# Mutations in a minibinder against a bacterial HEPN domain-containing protein

The target was a bacterial HEPN domain-containing protein.

Target sequence: MNPPDKKRLPGSPEEWLSHARSDLKLAKLGKATPDILSQQTCFHAQQAVEKALKAVLFSHRIDFPLTHDIDELIDILDNAGISLPSEFSNAGILTPYAVETRYPGYWGEITDHDVDEAIQLSEKVVTWAKEKVSKHK

Starting binder: SREQRALRRRFARLLEALRDNGDPDAEREFQRIRAEMKRVFSPETVEKFARIFRRVADRAAANQ

Here is the predicted structure of the unmutated complex.
Amino acid sequence: MNPPDKKRLPGSPEEWLSHARSDLKLAKLGKATPDILSQQTCFHAQQAVEKALKAVLFSHRIDFPLTHDIDELIDILDNAGISLPSEFSNAGILTPYAVETRYPGYWGEITDHDVDEAIQLSEKVVTWAKEKVSKHK
Amino acid sequence: SREQRALRRRFARLLEALRDNGDPDAEREFQRIRAEMKRVFSPETVEKFARIFRRVADRAAANQ
């Protein structure tokens, strides 16, 4: 196997999980802090999911593109026989939070329900990924 | 579901293309996506996607 871009994605599954957990913590702090925009909170929830899925892909030696598209990562995992539980397989709804962050108002109204959903999904994905990484070795 | 993931992926790519280039076919592509979304997403979710698309499209046109 000749993976031409290993240098673009250095690290270990544990390092990716550590970064995912940090992003999850930032999302939770953002929710708890009135002056932090919901867009930034949800961005970190998306980052937590993205990094958690990449950790699982790394631990299983599966190549993946540089992407923020959570559904693409889930499809790659699914095709390799590593399916997310149906309870949170809709985590791809978070992808838009990483697509554009430069323009105020890009996302319109992000409700409290949207924030709660993003954090709940990110918690479930990160927990699942930790189990997958630890059990594969 | 896989159908829902495929539609979300198409929508994300449409937004990226619109943001970067002001894709002249964006309105037509969005209407195709929306028609398919109505079969697999709730009306509330479809309307959320429509609002996001409109906001991005309006900003792309204003930047022309």
């Amino acid at each position: 196997m000749n993976p031409p871009d290993k240098k673009r994605l250095p690290g270990s599954p544990e390092e990716w999980l550590s970064h995912a957990r940090s992003d999850l913590k930032l999302a939770k702090l953002g929710k708890a802090t009135p002056d932090i925009l919901s867009q930034q909170t949800c961005f970190h929830a998306q980052q937590a999911v993205e990094k958690a899925l990449k950790a699982v892909l790394f631990s299983h030696r599966i190549d993946f593109p540089l992407t923020h598209d959570i559904d693409e990562l889930i499809d790659i995992l699914d095709n390799a026989g590593i399916s997310l539980p149906s309870e949170f397989s809709n985590a791809g709804i978070l992808t838009p939070y990483a697509v554009e962050t430069r323009y105020p108002g890009y996302w319109g109204e992000i409700t409290d329900h949207d924030v709660d959903e993003a954090i709940q999904l990110s918690e479930k994905v990160v927990t699942w990924a930790k189990e997958k990484v630890s059990k594969h070795k | 579901s896989r159908e829902q993931r495929a539609l979300r992926r198409r929508f994300a790519r449409l937004l990226e293309a619109l943001r970067d280039n002001g894709d002249p076919d964006a309105e037509r592509e969005f209407q195709r996506i929306r028609a398919e979304m109505k079969r697999v997403f709730s009306p509330e979710t479809v309307e959320k996607f429509a609002r996001i698309f409109r906001r991005v499209a309006d900003r792309a046109a204003a930047n022309q």

All structures and effects on binding were computed, not measured.

Candidate 1 carried Arg8→Met + Arg19→Lys in the binder's first helix. Arg8 had formed a salt bridge with target Asp71 and rested against Gly92 and Ile93; Arg19 had hydrogen-bonded to the backbone of target Val99. Predicted affinity went down, and the starting design remained the incumbent. No reliable pose emerged. Losing the salt bridge was a plausible cause, but the mutations were not separated.

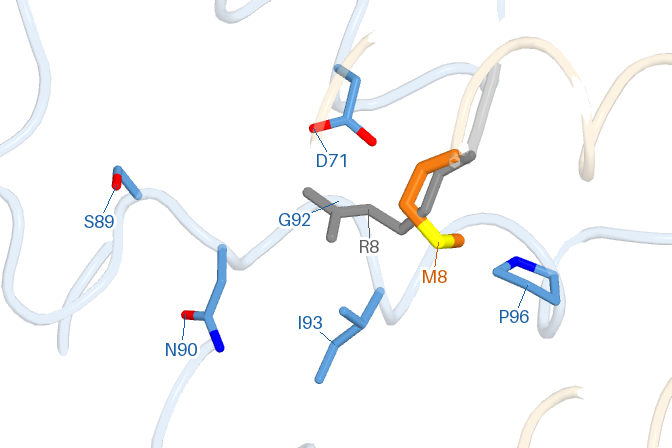
Arg8→Met near target Asp71, Gly92 and Ile93, with the old side chain gray, the new one orange and target residues blue. In every panel, a dashed line is a polar contact in that particular model; the description keeps to bonds found in a majority of the models.

Candidate 2 carried Lys48→Phe in the third helix, where lysine had paired with target Asp114. On evaluation, it neither helped nor hurt modelled binding, and was set aside. The ring lay against target Tyr97 and Asp114, perhaps trading an ion pair for packing of similar worth.

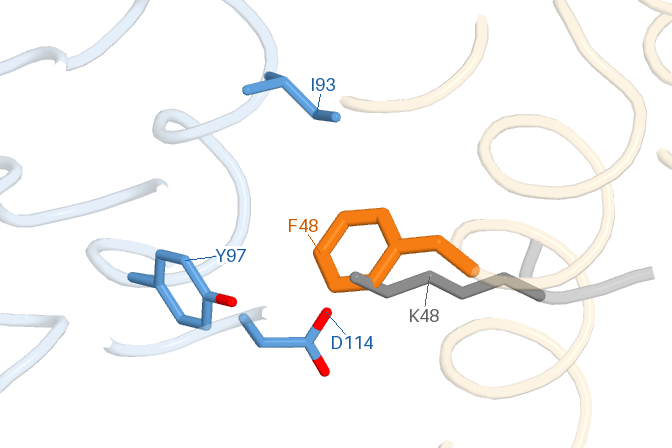
Lys48→Phe beside target Ile93, Tyr97 and Asp114.

Candidate 3 combined Arg2→Ile + Arg9→Glu in the first helix. Arg2 had bridged to target Asp78, and Arg9 to target Asp69 and Asp75. With both mutations, binding was expected to be poorer, so the incumbent stayed. The binder could not be placed with confidence, possibly because this acidic patch lost two positive partners and faced a new carboxylate.

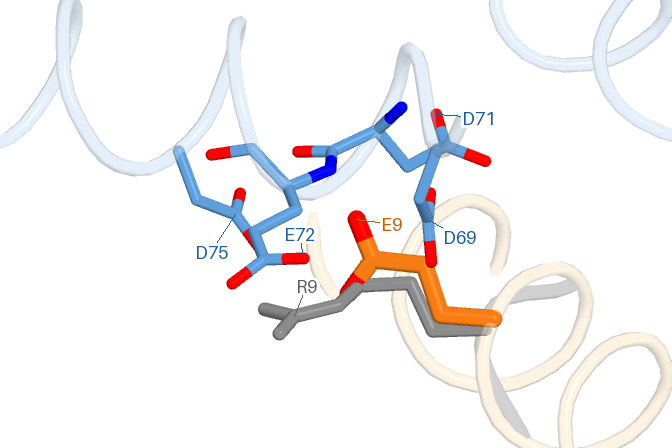
Arg9→Glu overlaid on the incumbent's pose, near target Asp69, Asp71, Glu72 and Asp75.

Candidate 4 introduced Glu16→Ile at a first-helix position without lasting target contact. Predicted affinity rose, making this the incumbent. Isoleucine packed against target Val99, suggesting a benefit from bringing two nonpolar side chains together.

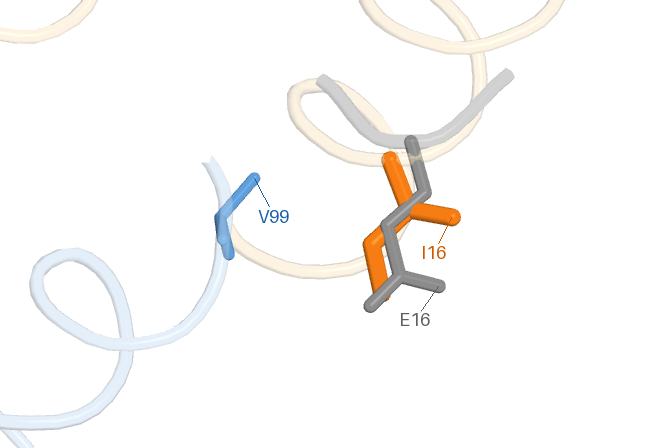
Glu16→Ile beside target Val99.

Candidate 5 joined Arg19→Pro + Arg59→Glu. Arg19 had touched target Val99 and Glu100; Arg59, in the third helix, had met target Tyr106 and hydrogen-bonded to the Pro104 backbone. The pair hurt computed binding and was dropped. No dependable pose was found. Proline, lacking a backbone amide hydrogen, may have disturbed the helix, though either mutation could have been responsible.

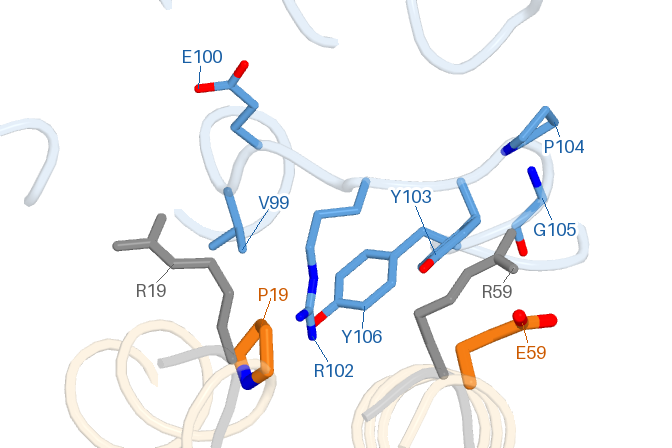
Arg19→Pro + Arg59→Glu near target Val99, Glu100, Pro104 and Tyr106.

Candidate 6 carried Arg5→Asp in the first helix. The arginine had lain against target Asp71 and Ile74 while bridging to Asp75 and Asp78. With this mutation, binding was expected to be far poorer, and the incumbent stood. The pose became uncertain, probably because charge reversal turned attraction into repulsion.

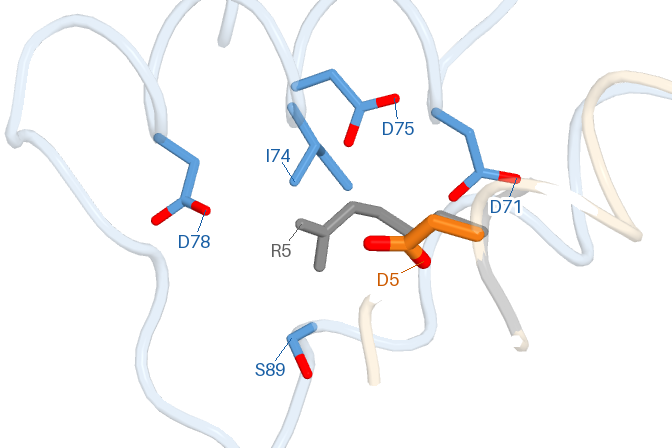
Arg5→Asp overlaid on the incumbent's pose, near target Asp71, Ile74, Asp75 and Asp78.

Candidate 7 combined Lys48→Phe + Asp58→Ala in the third helix. Lys48 had paired with target Asp114 and Glu117, while Asp58 had no regular partner. Predicted affinity went up, and both were kept. Phe48 met target Tyr97, and Ala58 made no steady contact. Since Phe48 alone had been neutral in an earlier background, alanine may have contributed by favoring the helix or removing negative charge, but it was never tried alone.

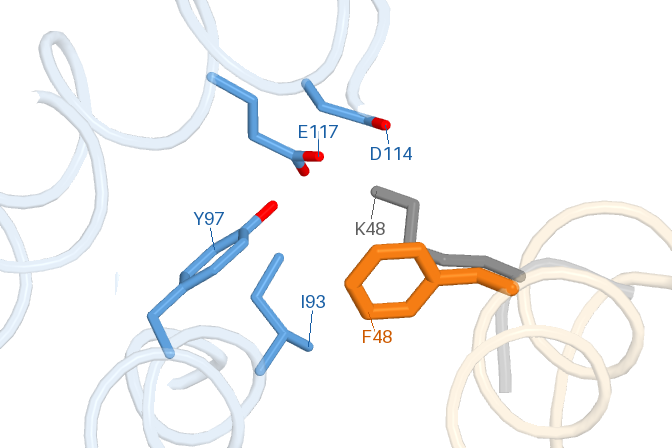
Lys48→Phe near target Tyr97, Asp114 and Glu117.

Candidate 8 introduced Arg55→Glu in the third helix, where arginine had leaned on target Tyr106. Evaluation showed little effect on modelled binding, and the incumbent stayed. Glu55 sat near the like-charged target Glu109, and binder Ile16 lost its contact with target Val99. These seemingly unfavorable changes did not explain the tolerance.

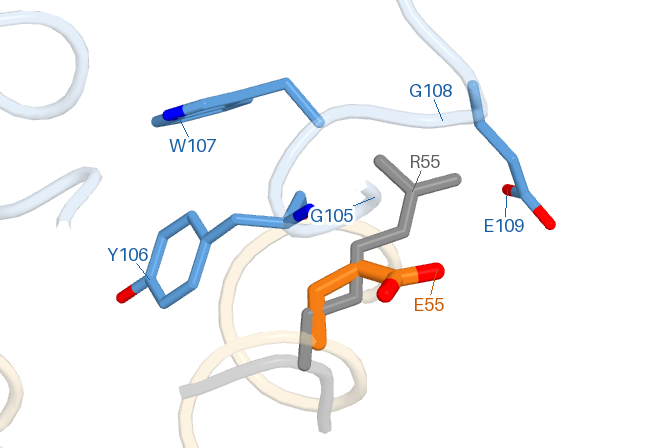
Arg55→Glu near target Tyr106, Trp107 and Glu109.

Candidate 9 joined Arg5→Glu + Phe48→Tyr. Arg5 had bridged to target Asp75 and Asp78, and Phe48 had touched target Tyr97. Predicted affinity fell sharply, and neither was kept. There was no trustworthy pose. The loss echoed the earlier charge reversal at binder position 5, leaving the effect of tyrosine unknown.

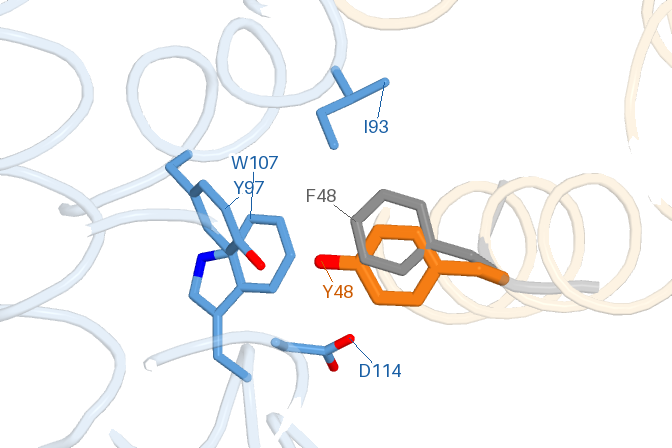
Phe48→Tyr overlaid on the incumbent's pose, near target Ile93, Tyr97, Trp107 and Asp114.

Candidate 10 carried Arg51→Glu + Arg55→Leu in the third helix. Arg51 had formed an ion pair with target Asp114, and Arg55 had rested on target Tyr106. Together they greatly hurt computed binding and were discarded. The binder's placement was unresolved. Repulsion between Glu51 and target Asp114 was a reasonable explanation, although leucine may have contributed.

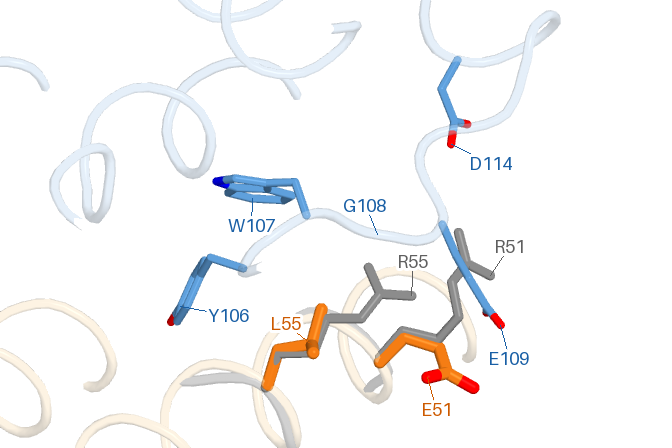
Arg51→Glu + Arg55→Leu overlaid on the incumbent's pose, near target Tyr106, Glu109 and Asp114.

Candidate 11 introduced Phe41→Glu in a binder loop, at a position without persistent target contact. With this mutation, binding was expected to be far better, and it became the incumbent. Glutamate made no steady contact either, so the interface did not explain the gain. An effect on the binder's own conformation was possible.

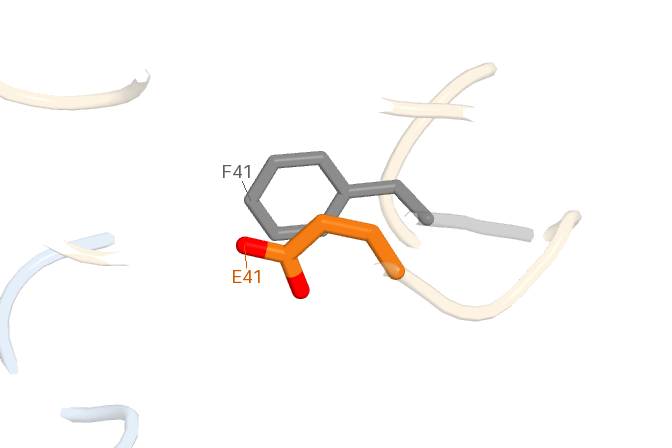
Phe41→Glu, with no target residue near enough to draw.

Candidate 12 carried Arg2→Asn. The arginine had bridged to target Asp78 and hydrogen-bonded to Asn79. Predicted affinity dropped steeply, so Arg2 stayed. Asparagine held no lasting contact, presumably because it lacked both the reach and the charge.

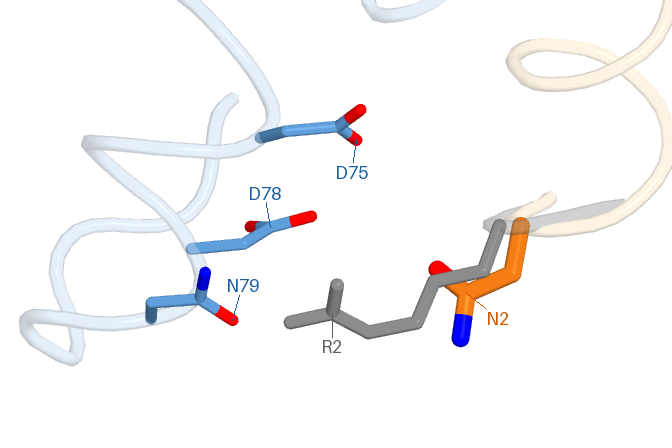
Arg2→Asn near target Asp75, Asp78 and Asn79.

Candidate 13 combined Arg5→Thr + Leu15→Val in the first helix. Arg5 had paired with target Asp75 and Asp78, while Leu15 had covered target Pro96 and Val99. The combination badly hurt modelled binding and was dropped. No convincing pose remained. The shorter side chains may have forfeited both salt bridges and nonpolar packing, in unknown proportion.

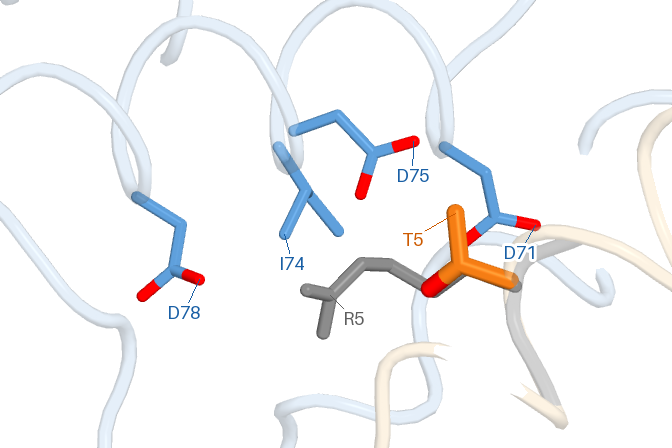
Arg5→Thr overlaid on the incumbent's pose, near target Asp71, Ile74, Asp75 and Asp78.

Candidate 14 joined Ile52→Ala + Arg59→Gln in the third helix. Ile52 had touched target Pro96 and Trp107, and Arg59 had touched target Tyr103 and Tyr106. With both made, better binding was predicted, and they were carried forward. Ala52 retained target Pro96, which binder Phe49 now also reached. Gln59 met target Glu100, binder Arg55 gained a salt bridge to that same residue, and binder Val56 left target Tyr106. The smaller side chains may have let the helix settle differently, but neither could be credited alone.

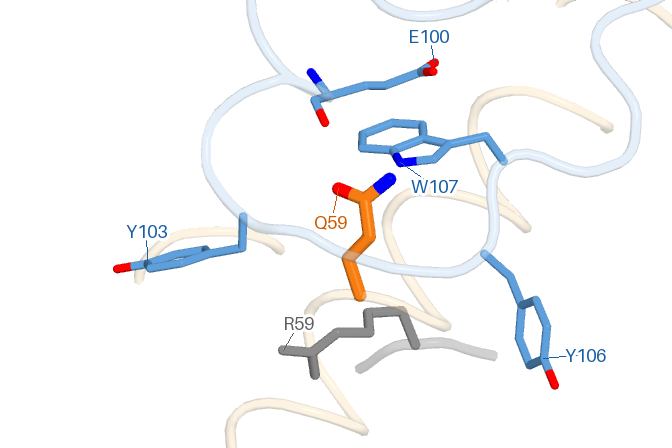
Arg59→Gln near target Glu100, Tyr103, Tyr106 and Trp107.

Candidate 15 introduced Glu3→Arg in the first helix, where glutamate had no regular target partner. Predicted affinity stayed about level, and the incumbent remained. Arginine found no partner either, suggesting that positive charge mattered chiefly where it could pair.

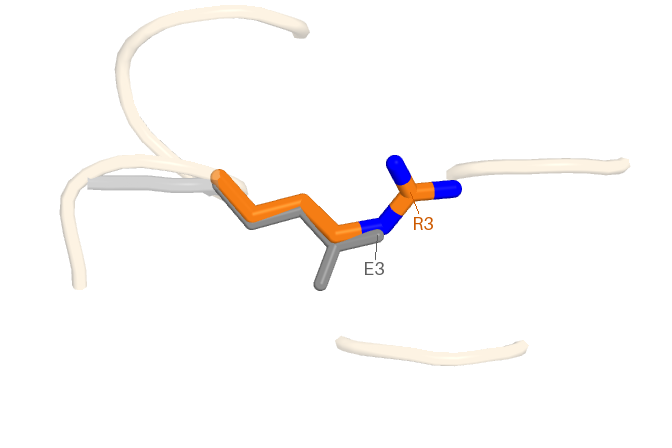
Glu3→Arg, with no target residue close enough to show.

Candidate 16 carried Arg19→Gln + Phe49→Leu. Arg19 had touched target Val99; Phe49, in the third helix, had lain against target Ile93 and Pro96. The pair helped computed binding and was adopted. Gln19 hydrogen-bonded to the backbone of target Val99 and packed against Val99 and Thr101. Leu49 retained target Ile93, and binder Gln59 gained a hydrogen bond to target Glu100. Neutral glutamine may have suited the neighborhood of target Arg102, though its contribution was not isolated.

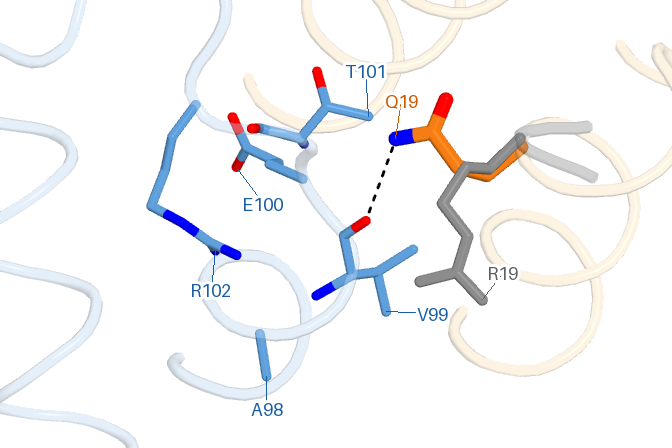
Arg19→Gln near target Val99, Thr101 and Arg102.

Candidate 17 introduced Arg8→Leu. The arginine had bridged to target Asp71 and packed against it and Ile93. With leucine there, binding was expected to be far poorer, and the incumbent stood. No reliable pose resulted, suggesting that a nonpolar side chain could not replace the ion pair.

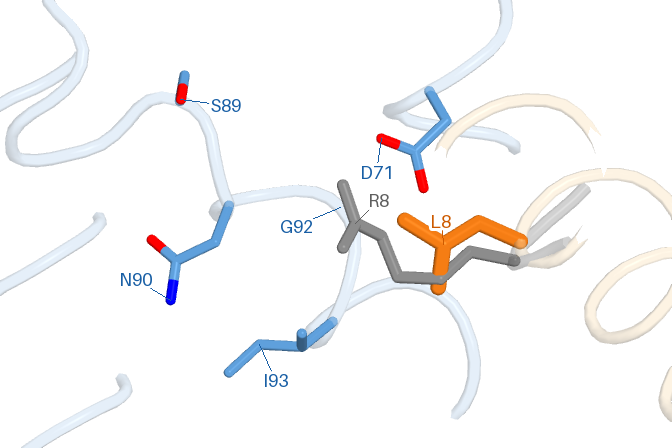
Arg8→Leu overlaid on the incumbent's pose, near target Asp71, Gly92 and Ile93.

The best design was candidate 16, predicted to bind far better than the start, with a confidently modelled interface. It carried Glu16→Ile + Arg19→Gln + Phe41→Glu + Lys48→Phe + Phe49→Leu + Ile52→Ala + Asp58→Ala + Arg59→Gln.

Final binder: SREQRALRRRFARLLIALQDNGDPDAEREFQRIRAEMKRVESPETVEFLARAFRRVAAQAAANQ

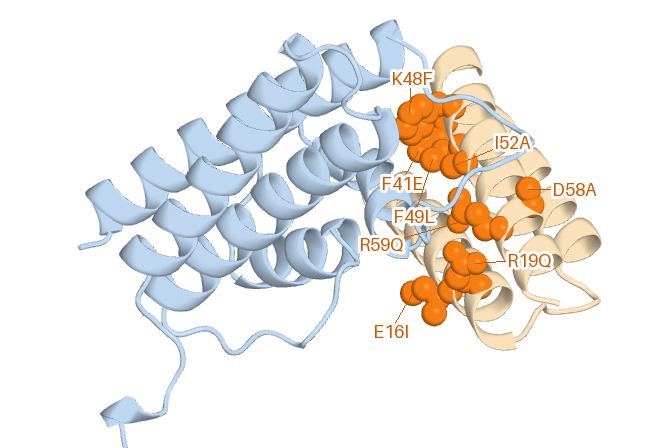
The final complex, with the target pale blue, the binder pale orange and mutated side chains as orange spheres.

The predictions favored long, positive side chains facing the target's acidic helix: binder Arg2, Arg5, Arg8 and Arg9 paired with target Asp71, Asp75 and Asp78. They also favored nonpolar packing by binder Leu15, Ile16, Phe48, Leu49 and Ala52 across target Ile93, Pro96, Tyr97 and Val99, with binder Ala58 against target Trp107. Around this patch, binder Arg51 and Arg55 bridged to target Asp114 and Glu100 respectively, while binder Gln19 and Gln59 hydrogen-bonded along target Val99 to Thr101. Glutamate was preferred over phenylalanine at binder position 41, for reasons the contacts did not reveal. The changes most clearly disfavored were removing arginine at binder position 2 or 8 and placing an acid at position 5. Acids at binder positions 9, 51 and 59, and proline at 19, also warranted caution, although each was tried only alongside another mutation.